The target is GrpE, a nucleotide exchange factor for the chaperone DnaK, here from a bacterium of the Terrabacteria group.

Target sequence: MSKKDKKEEIKEEVEATEPTTEESVEEVAEETSENKELQEALERAEDFENKYLRAHAEMQNIQRRANEERQSLQRYRSQDLAKAILPSLDNLERALAVEGLTDDVKKGLEMVQESLIQALKEEGVEEVELENFDPNLHMAVQTLDADDDHPADSIAQVLQKGYQLHERLLRPAMVVVYN

Starting binder, a 68-residue minibinder: GSASKLEVLYLMLQVLNNLEEILERLKRDGGGGESEEERRQREQDIRILERLLARAAGAMARIRRSSS

Computed backbone of the complex, before any changes:
């Protein structure tokens, strides 16, 4: 409301009856005009505020999405490195399966294997679970006949271990499944 | 046997070659456009690979010394 350069009377329809009538009409008209200008300015301010709030919310949504994408890229940064290391894990497993290893050699190989597994684990890489055959985690490359001791869809043998980086599969485990 | 020793040496040589190739690639990949976080992570990966290579070389020495 335009300020006090006018007397604040609540009454709008003022009856005027003299020279003050004309001054009162002009004063009322000026107050009405100032009130109209004030109301229009308040509406424009509200429109600007709403526009700013919408733009600010949009900027916050854009920033949030950018941050989420950045976190995802950081989360999977090691994917190519981890994939490159997996053949060494496979070769270490084959070396450990060789018969006739002395305890000293076996211990040395196990230390290398543990170091590799720990390095991958620190990057978020872990073996896929092997409780039950899951086509999202495992590739069945052979089958054996199920029987009373070996239920259908259970894993008989792991031919090659699978690995995942957090929730992303790096490679499936290759398994033999009872069927 | 000597066939078992050769097989283990061959497999460990493949491990050493793979890790060394990865290490060399990491040392080459530093360059323009790399953030400070990316550089620090790459340097950490280099240290990890250097430790792994040293441990694998120790395992190779144990294999070469083994009797069979």
């Amino acid at each position: 409301m335009s300020k006090k350069d006018k007397k604040e009377e609540i009454k709008e329809e003022v009856e005027a009856t003299e020279p003050t009538t004309e001054e009162s009409v002009e004063e009322v008209a000026e107050e009405t005009s100032e009130n109209k200008e004030l109301q229009e300015a308040l509406e424009r301010a509200e429109d600007f505020e709403n526009k700013y709030l919408r733009a600010h919310a949009e900027m916050q949504n854009i920033q949030r999405r950018a941050n989420e994408e950045r976190q995802s890229l950081q989360r999977y940064r090691s994917q190519d490195l981890a994939k490159a290391i997996l053949p060494s894990l496979d070769n270490l497993e084959r070396a450990l399966a060789v018969e006739g290893l002395t305890d000293d050699v076996k211990k040395g190989l196990e230390m290398v294997q543990e170091s590799l597994i720990q390095a991958l684990k620190e990057e978020g890489v872990e073996e896929v679970e092997l409780e039950n055959f899951d086509p999202n985690l495992h590739m069945a490359v052979q089958t054996l006949d199920a029987d009373d001791d070996h239920p259908a869809d259970s894993i008989a043998q792991v031919l090659q271990k699978g690995y995942q980086l957090h929730e992303r599969l790096l490679r499936p485990a290759m398994v033999v499944v009872y069927n | 046997g000597s066939a078992s020793k050769l097989e283990v040496l061959y497999l460990m040589l493949q491990v050493l070659n793979n890790l060394e190739e990865i290490l060399e690639r990491l040392k080459r990949d530093g360059g323009g456009g790399e953030s400070e976080e990316e550089r620090r992570q790459r340097e950490q990966d280099i240290r990890i690979l250097e430790r792994l290579l040293a441990r694998a070389a120790g395992a190779m020495a144990r294999i070469r010394r083994s009797s069979s």

The site runs along the target's helices from R70 to E123 and includes a loop at V98 to T102. The binder meets it with two helices. All structures and binding outcomes here are computed, and none has been measured. Each variant makes substitutions in the binder and is compared with the current lead, the best design so far.

## Variant 1

Q: What does L11Y do in the binder's first helix?

A: It comes out ahead in the prediction and becomes the current lead. Leucine lies against target N91, R94 and A95. Tyrosine keeps these and adds V98, so its larger ring probably covers the patch more fully.

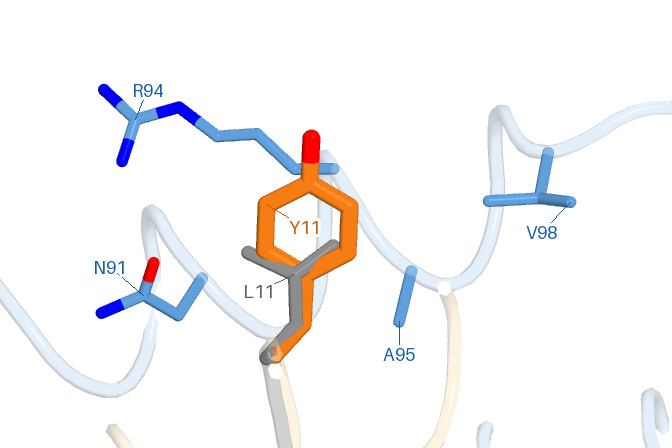
L11Y beside target N91, R94, A95 and V98, with the old side chain gray, the new one orange and target residues blue. In every panel, a dashed line is a polar contact in that particular model; the text counts only contacts that most of the models share.

## Variant 2

Q: Does reversing a charge in the second helix with E37R matter?

A: The prediction hardly moves, and the lead stays. Glutamate only grazes target Q74 and R77, and arginine only Q74, which suggests little depends on this position.

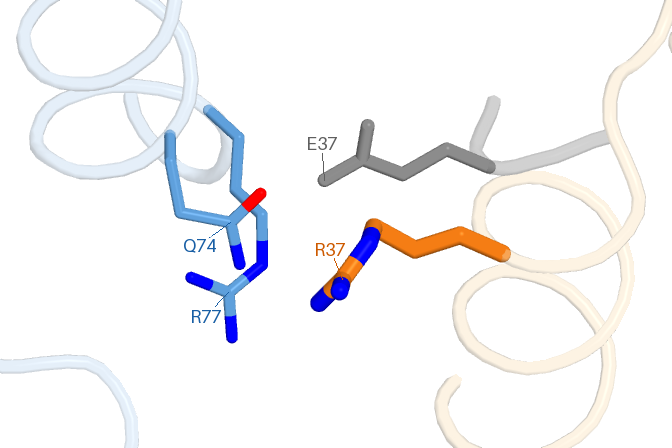
E37R with target Q74 and R77.

## Variant 3

Q: What about S66M, in the binder's tail?

A: The modelled interaction gets stronger, and M66 is kept. Serine scarcely reaches target V105, whereas the longer, nonpolar methionine rests against it, plausibly extending the hydrophobic contact.

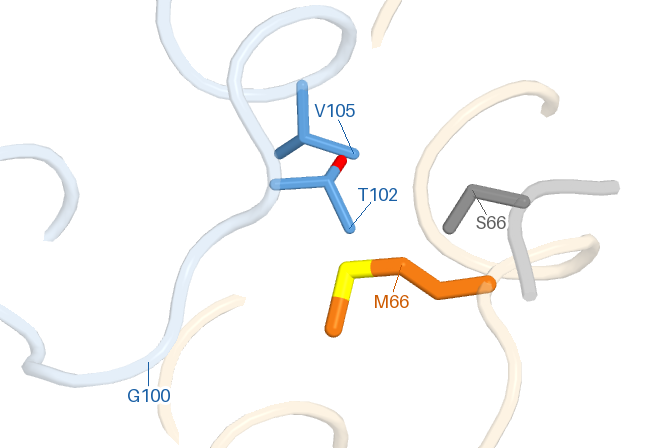
S66M with target G100, T102 and V105.

## Variant 4

Q: How do V15F, L19F, I22V and L49E fare together?

A: They fall far behind in the prediction and are dropped. In the lead, binder V15 sits on target S88 and N91, and I22 on A84 and I85, while L19 and L49 make only glancing contact. The variant cannot be placed reliably. Two new rings may crowd the interface, but no single substitution can be blamed.

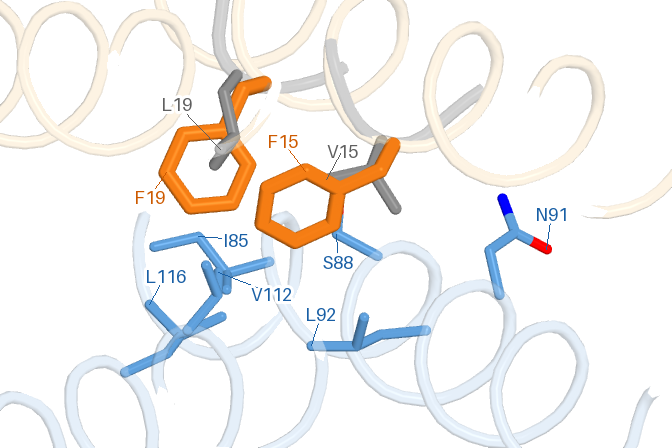
V15F and L19F with target I85, S88, N91, L92, V112 and L116.

## Variant 5

Q: What follows from S4A, at the start of the first helix?

A: It is predicted to bind better and becomes the lead. Serine's hydrogen bond to the backbone of target E99 disappears, and alanine just brushes V98 and E99, so local contacts don't explain the gain. Alanine may stabilize the helix, and binder R62 gains a hydrogen bond to the backbone of target D104.

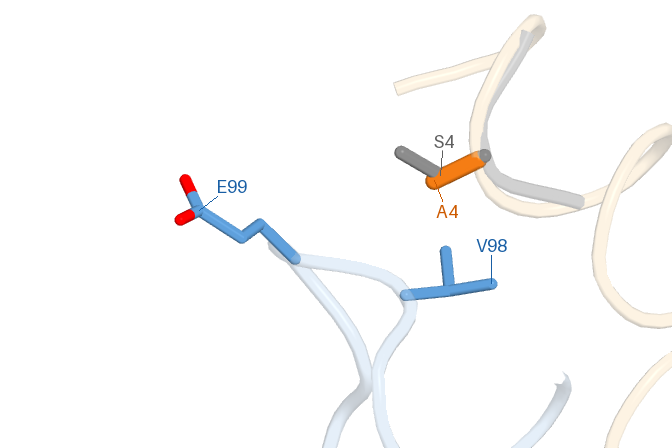
S4A with target V98 and E99.

## Variant 6

Q: What happens with R55V in the second helix?

A: The modelled interaction gets much weaker, so the lead stands. Arginine lies against target S115 and hydrogen-bonds to it, while valine touches V112 instead. Leaving S115 without a polar partner may contribute.

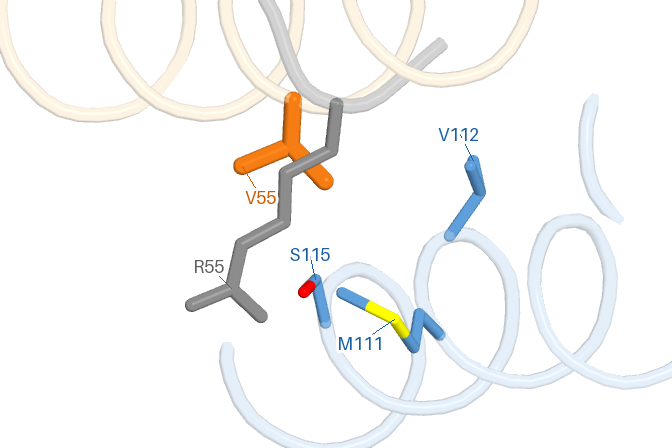
R55V with target M111, V112 and S115.

## Variant 7

Q: One helical turn away, what does L52F do?

A: It is predicted to bind about equally well and is not kept. Phenylalanine retains leucine's contacts with target S115 and L116 and adds A119. Binder R55 loses its hydrogen bond to S115, so that bond alone is unlikely to explain the previous result.

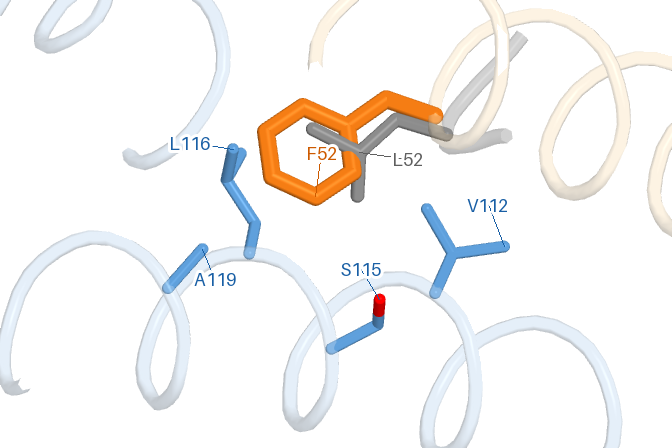
L52F with target V112, S115, L116 and A119.

## Variant 8

Q: What if E7D, Q41N, L52E and R55V come together?

A: The set comes out ahead in the prediction, and all four enter the lead. Binder D7 stays on target V98. N41 hydrogen-bonds to target Q74 and rests on R77, which glutamine only skimmed. E52 keeps leucine's contacts and adds hydrogen bonds to target S115 and the L116 backbone, while V55 again trades S115 for V112.

R55V alone is expected to hurt badly, so context matters. E52 may take over the polar role at S115, though no variant isolates its effect.

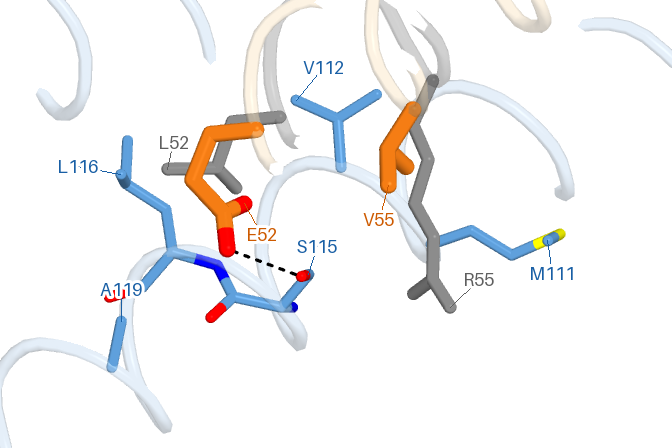
L52E and R55V with target M111, V112, S115, L116 and A119.

## Variant 9

Q: How does the lead respond to V15P, D45E, E52I and A59D?

A: It is predicted to bind far worse, with no trustworthy pose, and the set is discarded. Proline could distort the helix where binder V15's backbone bonds to target S88. Isoleucine cannot make E52's side-chain hydrogen bonds, D59 puts a charge where alanine meets target G108, and E45 lengthens a salt-bridge partner of target R77. Their effects cannot be separated.

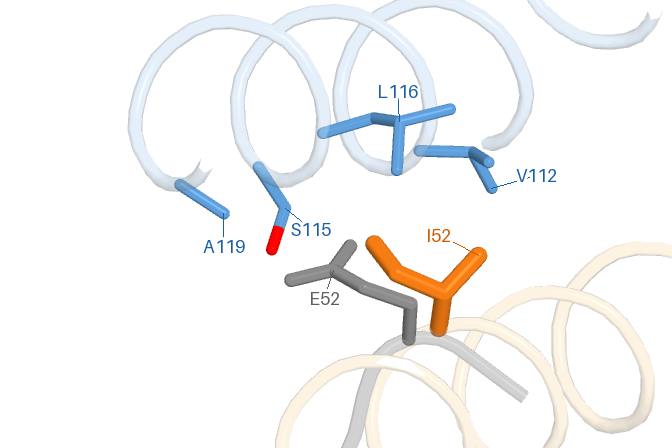
E52I, laid onto the earlier design's pose, with target V112, S115, L116 and A119.

## Variant 10

Q: What does N41Y bring to the second helix?

A: The prediction is essentially level, and N41 stays. Tyrosine keeps the contact with target R77 but loses the hydrogen bond to Q74, which therefore seems dispensable.

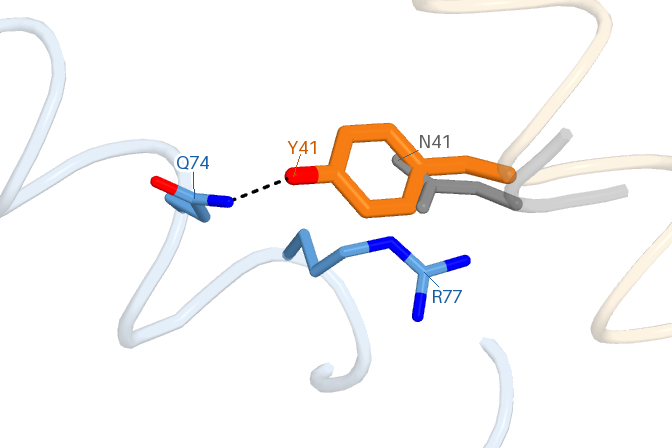
N41Y with target Q74 and R77.

## Variant 11

Q: Does the change of branching in I22L matter?

A: Modelled binding is much the same, so I22 remains. Isoleucine touches target A84 and I85, and leucine only A84. Either nonpolar shape appears acceptable.

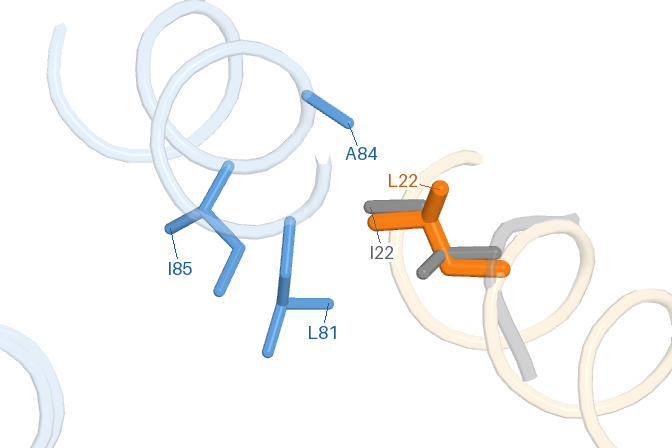
I22L with target L81, A84 and I85.

## Variant 12

Q: What does a large ring do in E37W?

A: It draws level in the prediction and is not adopted. In the current lead, E37 forms a salt bridge with target R70. Tryptophan exchanges this for contact with L73, possibly an even trade.

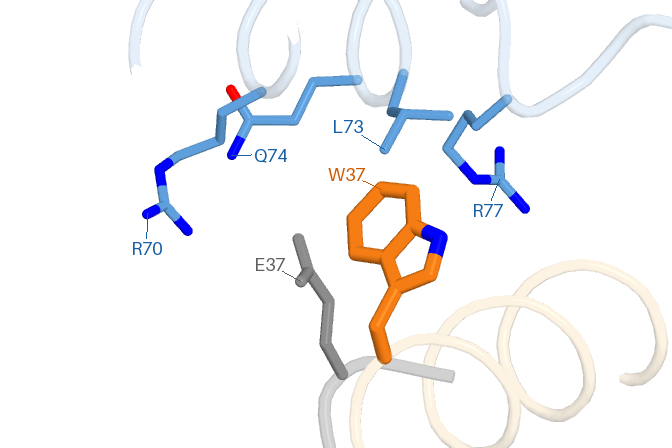
E37W with target R70, L73, Q74 and R77.

## Variant 13

Q: And the neutral amide of E37Q?

A: It is expected neither to help nor to hurt, and E37 stays. Glutamine gives up the bridge to target R70 and leans on Q74. With three unlike replacements tolerated, this position seems to contribute little.

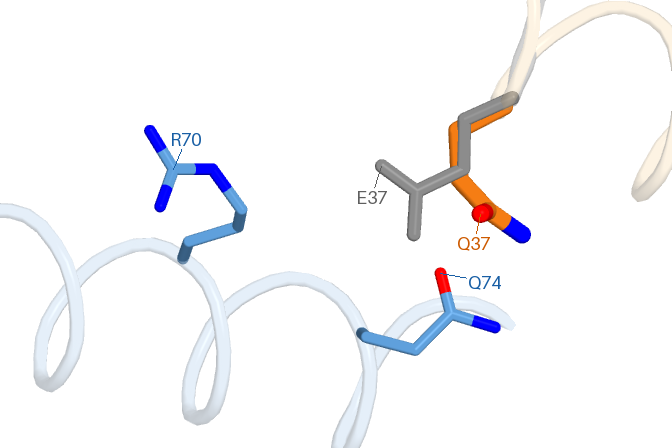
E37Q with target R70 and Q74.

## Variant 14

Q: What comes of Q44L in the second helix?

A: The modelled interaction holds steady, and the lead is unchanged. Glutamine's hydrogen bond to target E123 goes, and leucine hardly reaches R77. Binder I48 now meets E123, which may compensate.

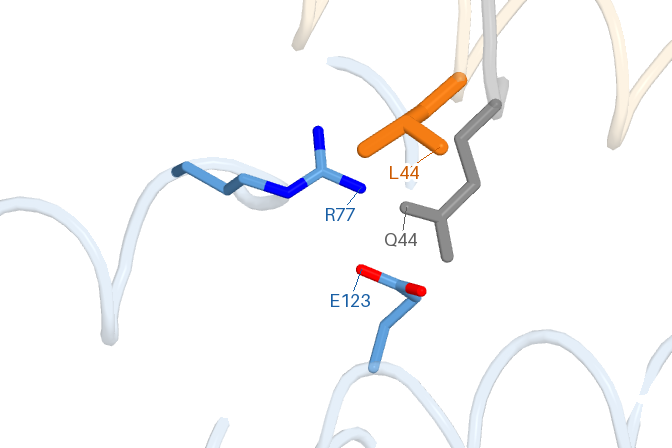
Q44L with target R77 and E123.

## Variant 15

Q: What is the joint effect of Y11M, V15A, L19M and R62I?

A: They come out behind in the prediction and are set aside. Binder M11 keeps tyrosine's partners, A15 holds target S88 but loses N91 and L92, and M19 shifts from target S88 to L116. I62 makes no lasting contact, whereas arginine touches target D104, V105 and G108 and forms a salt bridge with D104. The losses at binder positions 15 and 62 are plausible causes, but neither is tested alone.

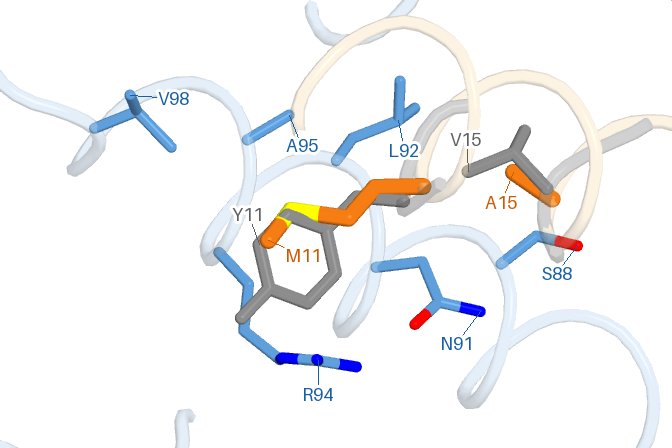
Y11M and V15A with target S88, N91, L92, R94, A95 and V98.

## Variant 16

Q: With target R94 nearby, what does Y11D do?

A: It is predicted to bind much worse, and Y11 is retained. Aspartate gains a salt bridge with target R94 and a hydrogen bond to the A95 backbone, but no longer reaches V98. Broad, largely nonpolar coverage seems to matter more here than charge pairing.

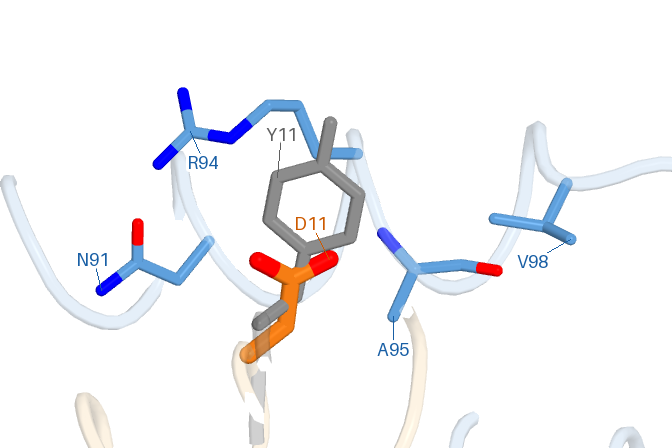
Y11D with target N91, R94, A95 and V98.

## Variant 17

Q: How does L49F fare in the second helix?

A: The prediction shows little difference, so L49 stays. Leucine is almost clear of target L81, while phenylalanine settles on L81 and I85. Binder V15 and E52 each lose a hydrogen bond, perhaps cancelling the gain.

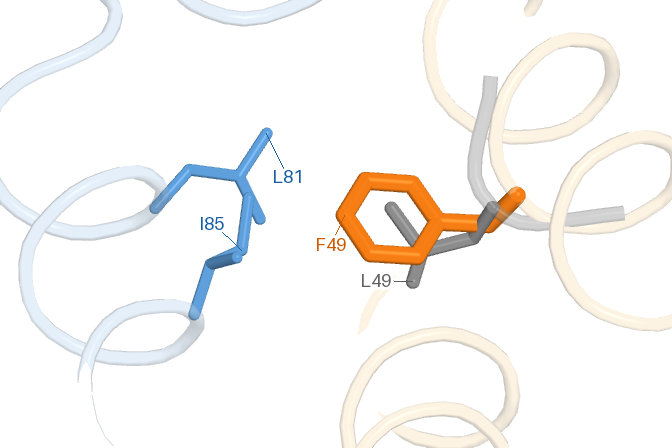
L49F with target L81 and I85.

## What the target wants

The best design is variant 8, carrying S4A, E7D, L11Y, Q41N, L52E, R55V and S66M. It is predicted to bind far better than the start, with a confidently modelled interface.

Final binder: GSAAKLDVLYYMLQVLNNLEEILERLKRDGGGGESEEERRNREQDIRILERELAVAAGAMARIRRMSS

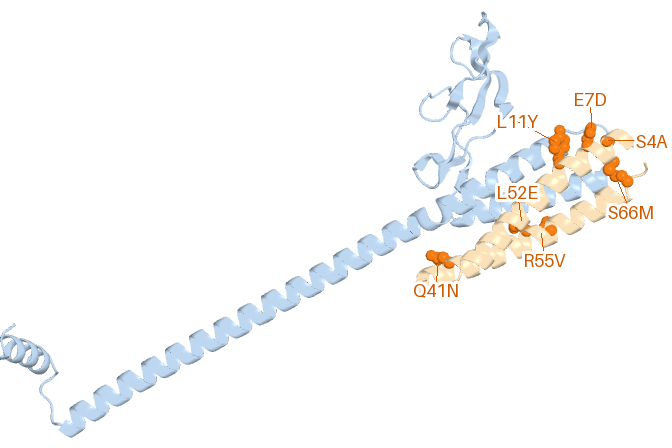
The final complex, with the target pale blue, the binder pale orange and side chains that differ from the start as orange spheres.

The predictions favor nonpolar coverage in and around the target's loop: tyrosine at binder position 11 over target R94, A95 and V98, and methionine at 66 on target V105. They also prefer alanine to serine at binder position 4.

The modelled interface further rests on binder V15 against target S88, N91 and L92, N18 hydrogen-bonding to S88, a small A59 against G108, and R62 and D45 pairing with target D104 and R77. None of these was changed alone, so their individual importance is uncertain. Near target S115, the predictions favor binder V55 only in company with E52, D7 and N41. Binder positions 22, 37, 41, 44 and 49 tolerate the single substitutions tried, without predicted gain.

The predictions argue against aspartate at binder position 11 and against R55V on its own. Less certainly, since these came in groups, they discourage proline, phenylalanine or alanine at 15, a charge at 59, and removing the arginine at 62.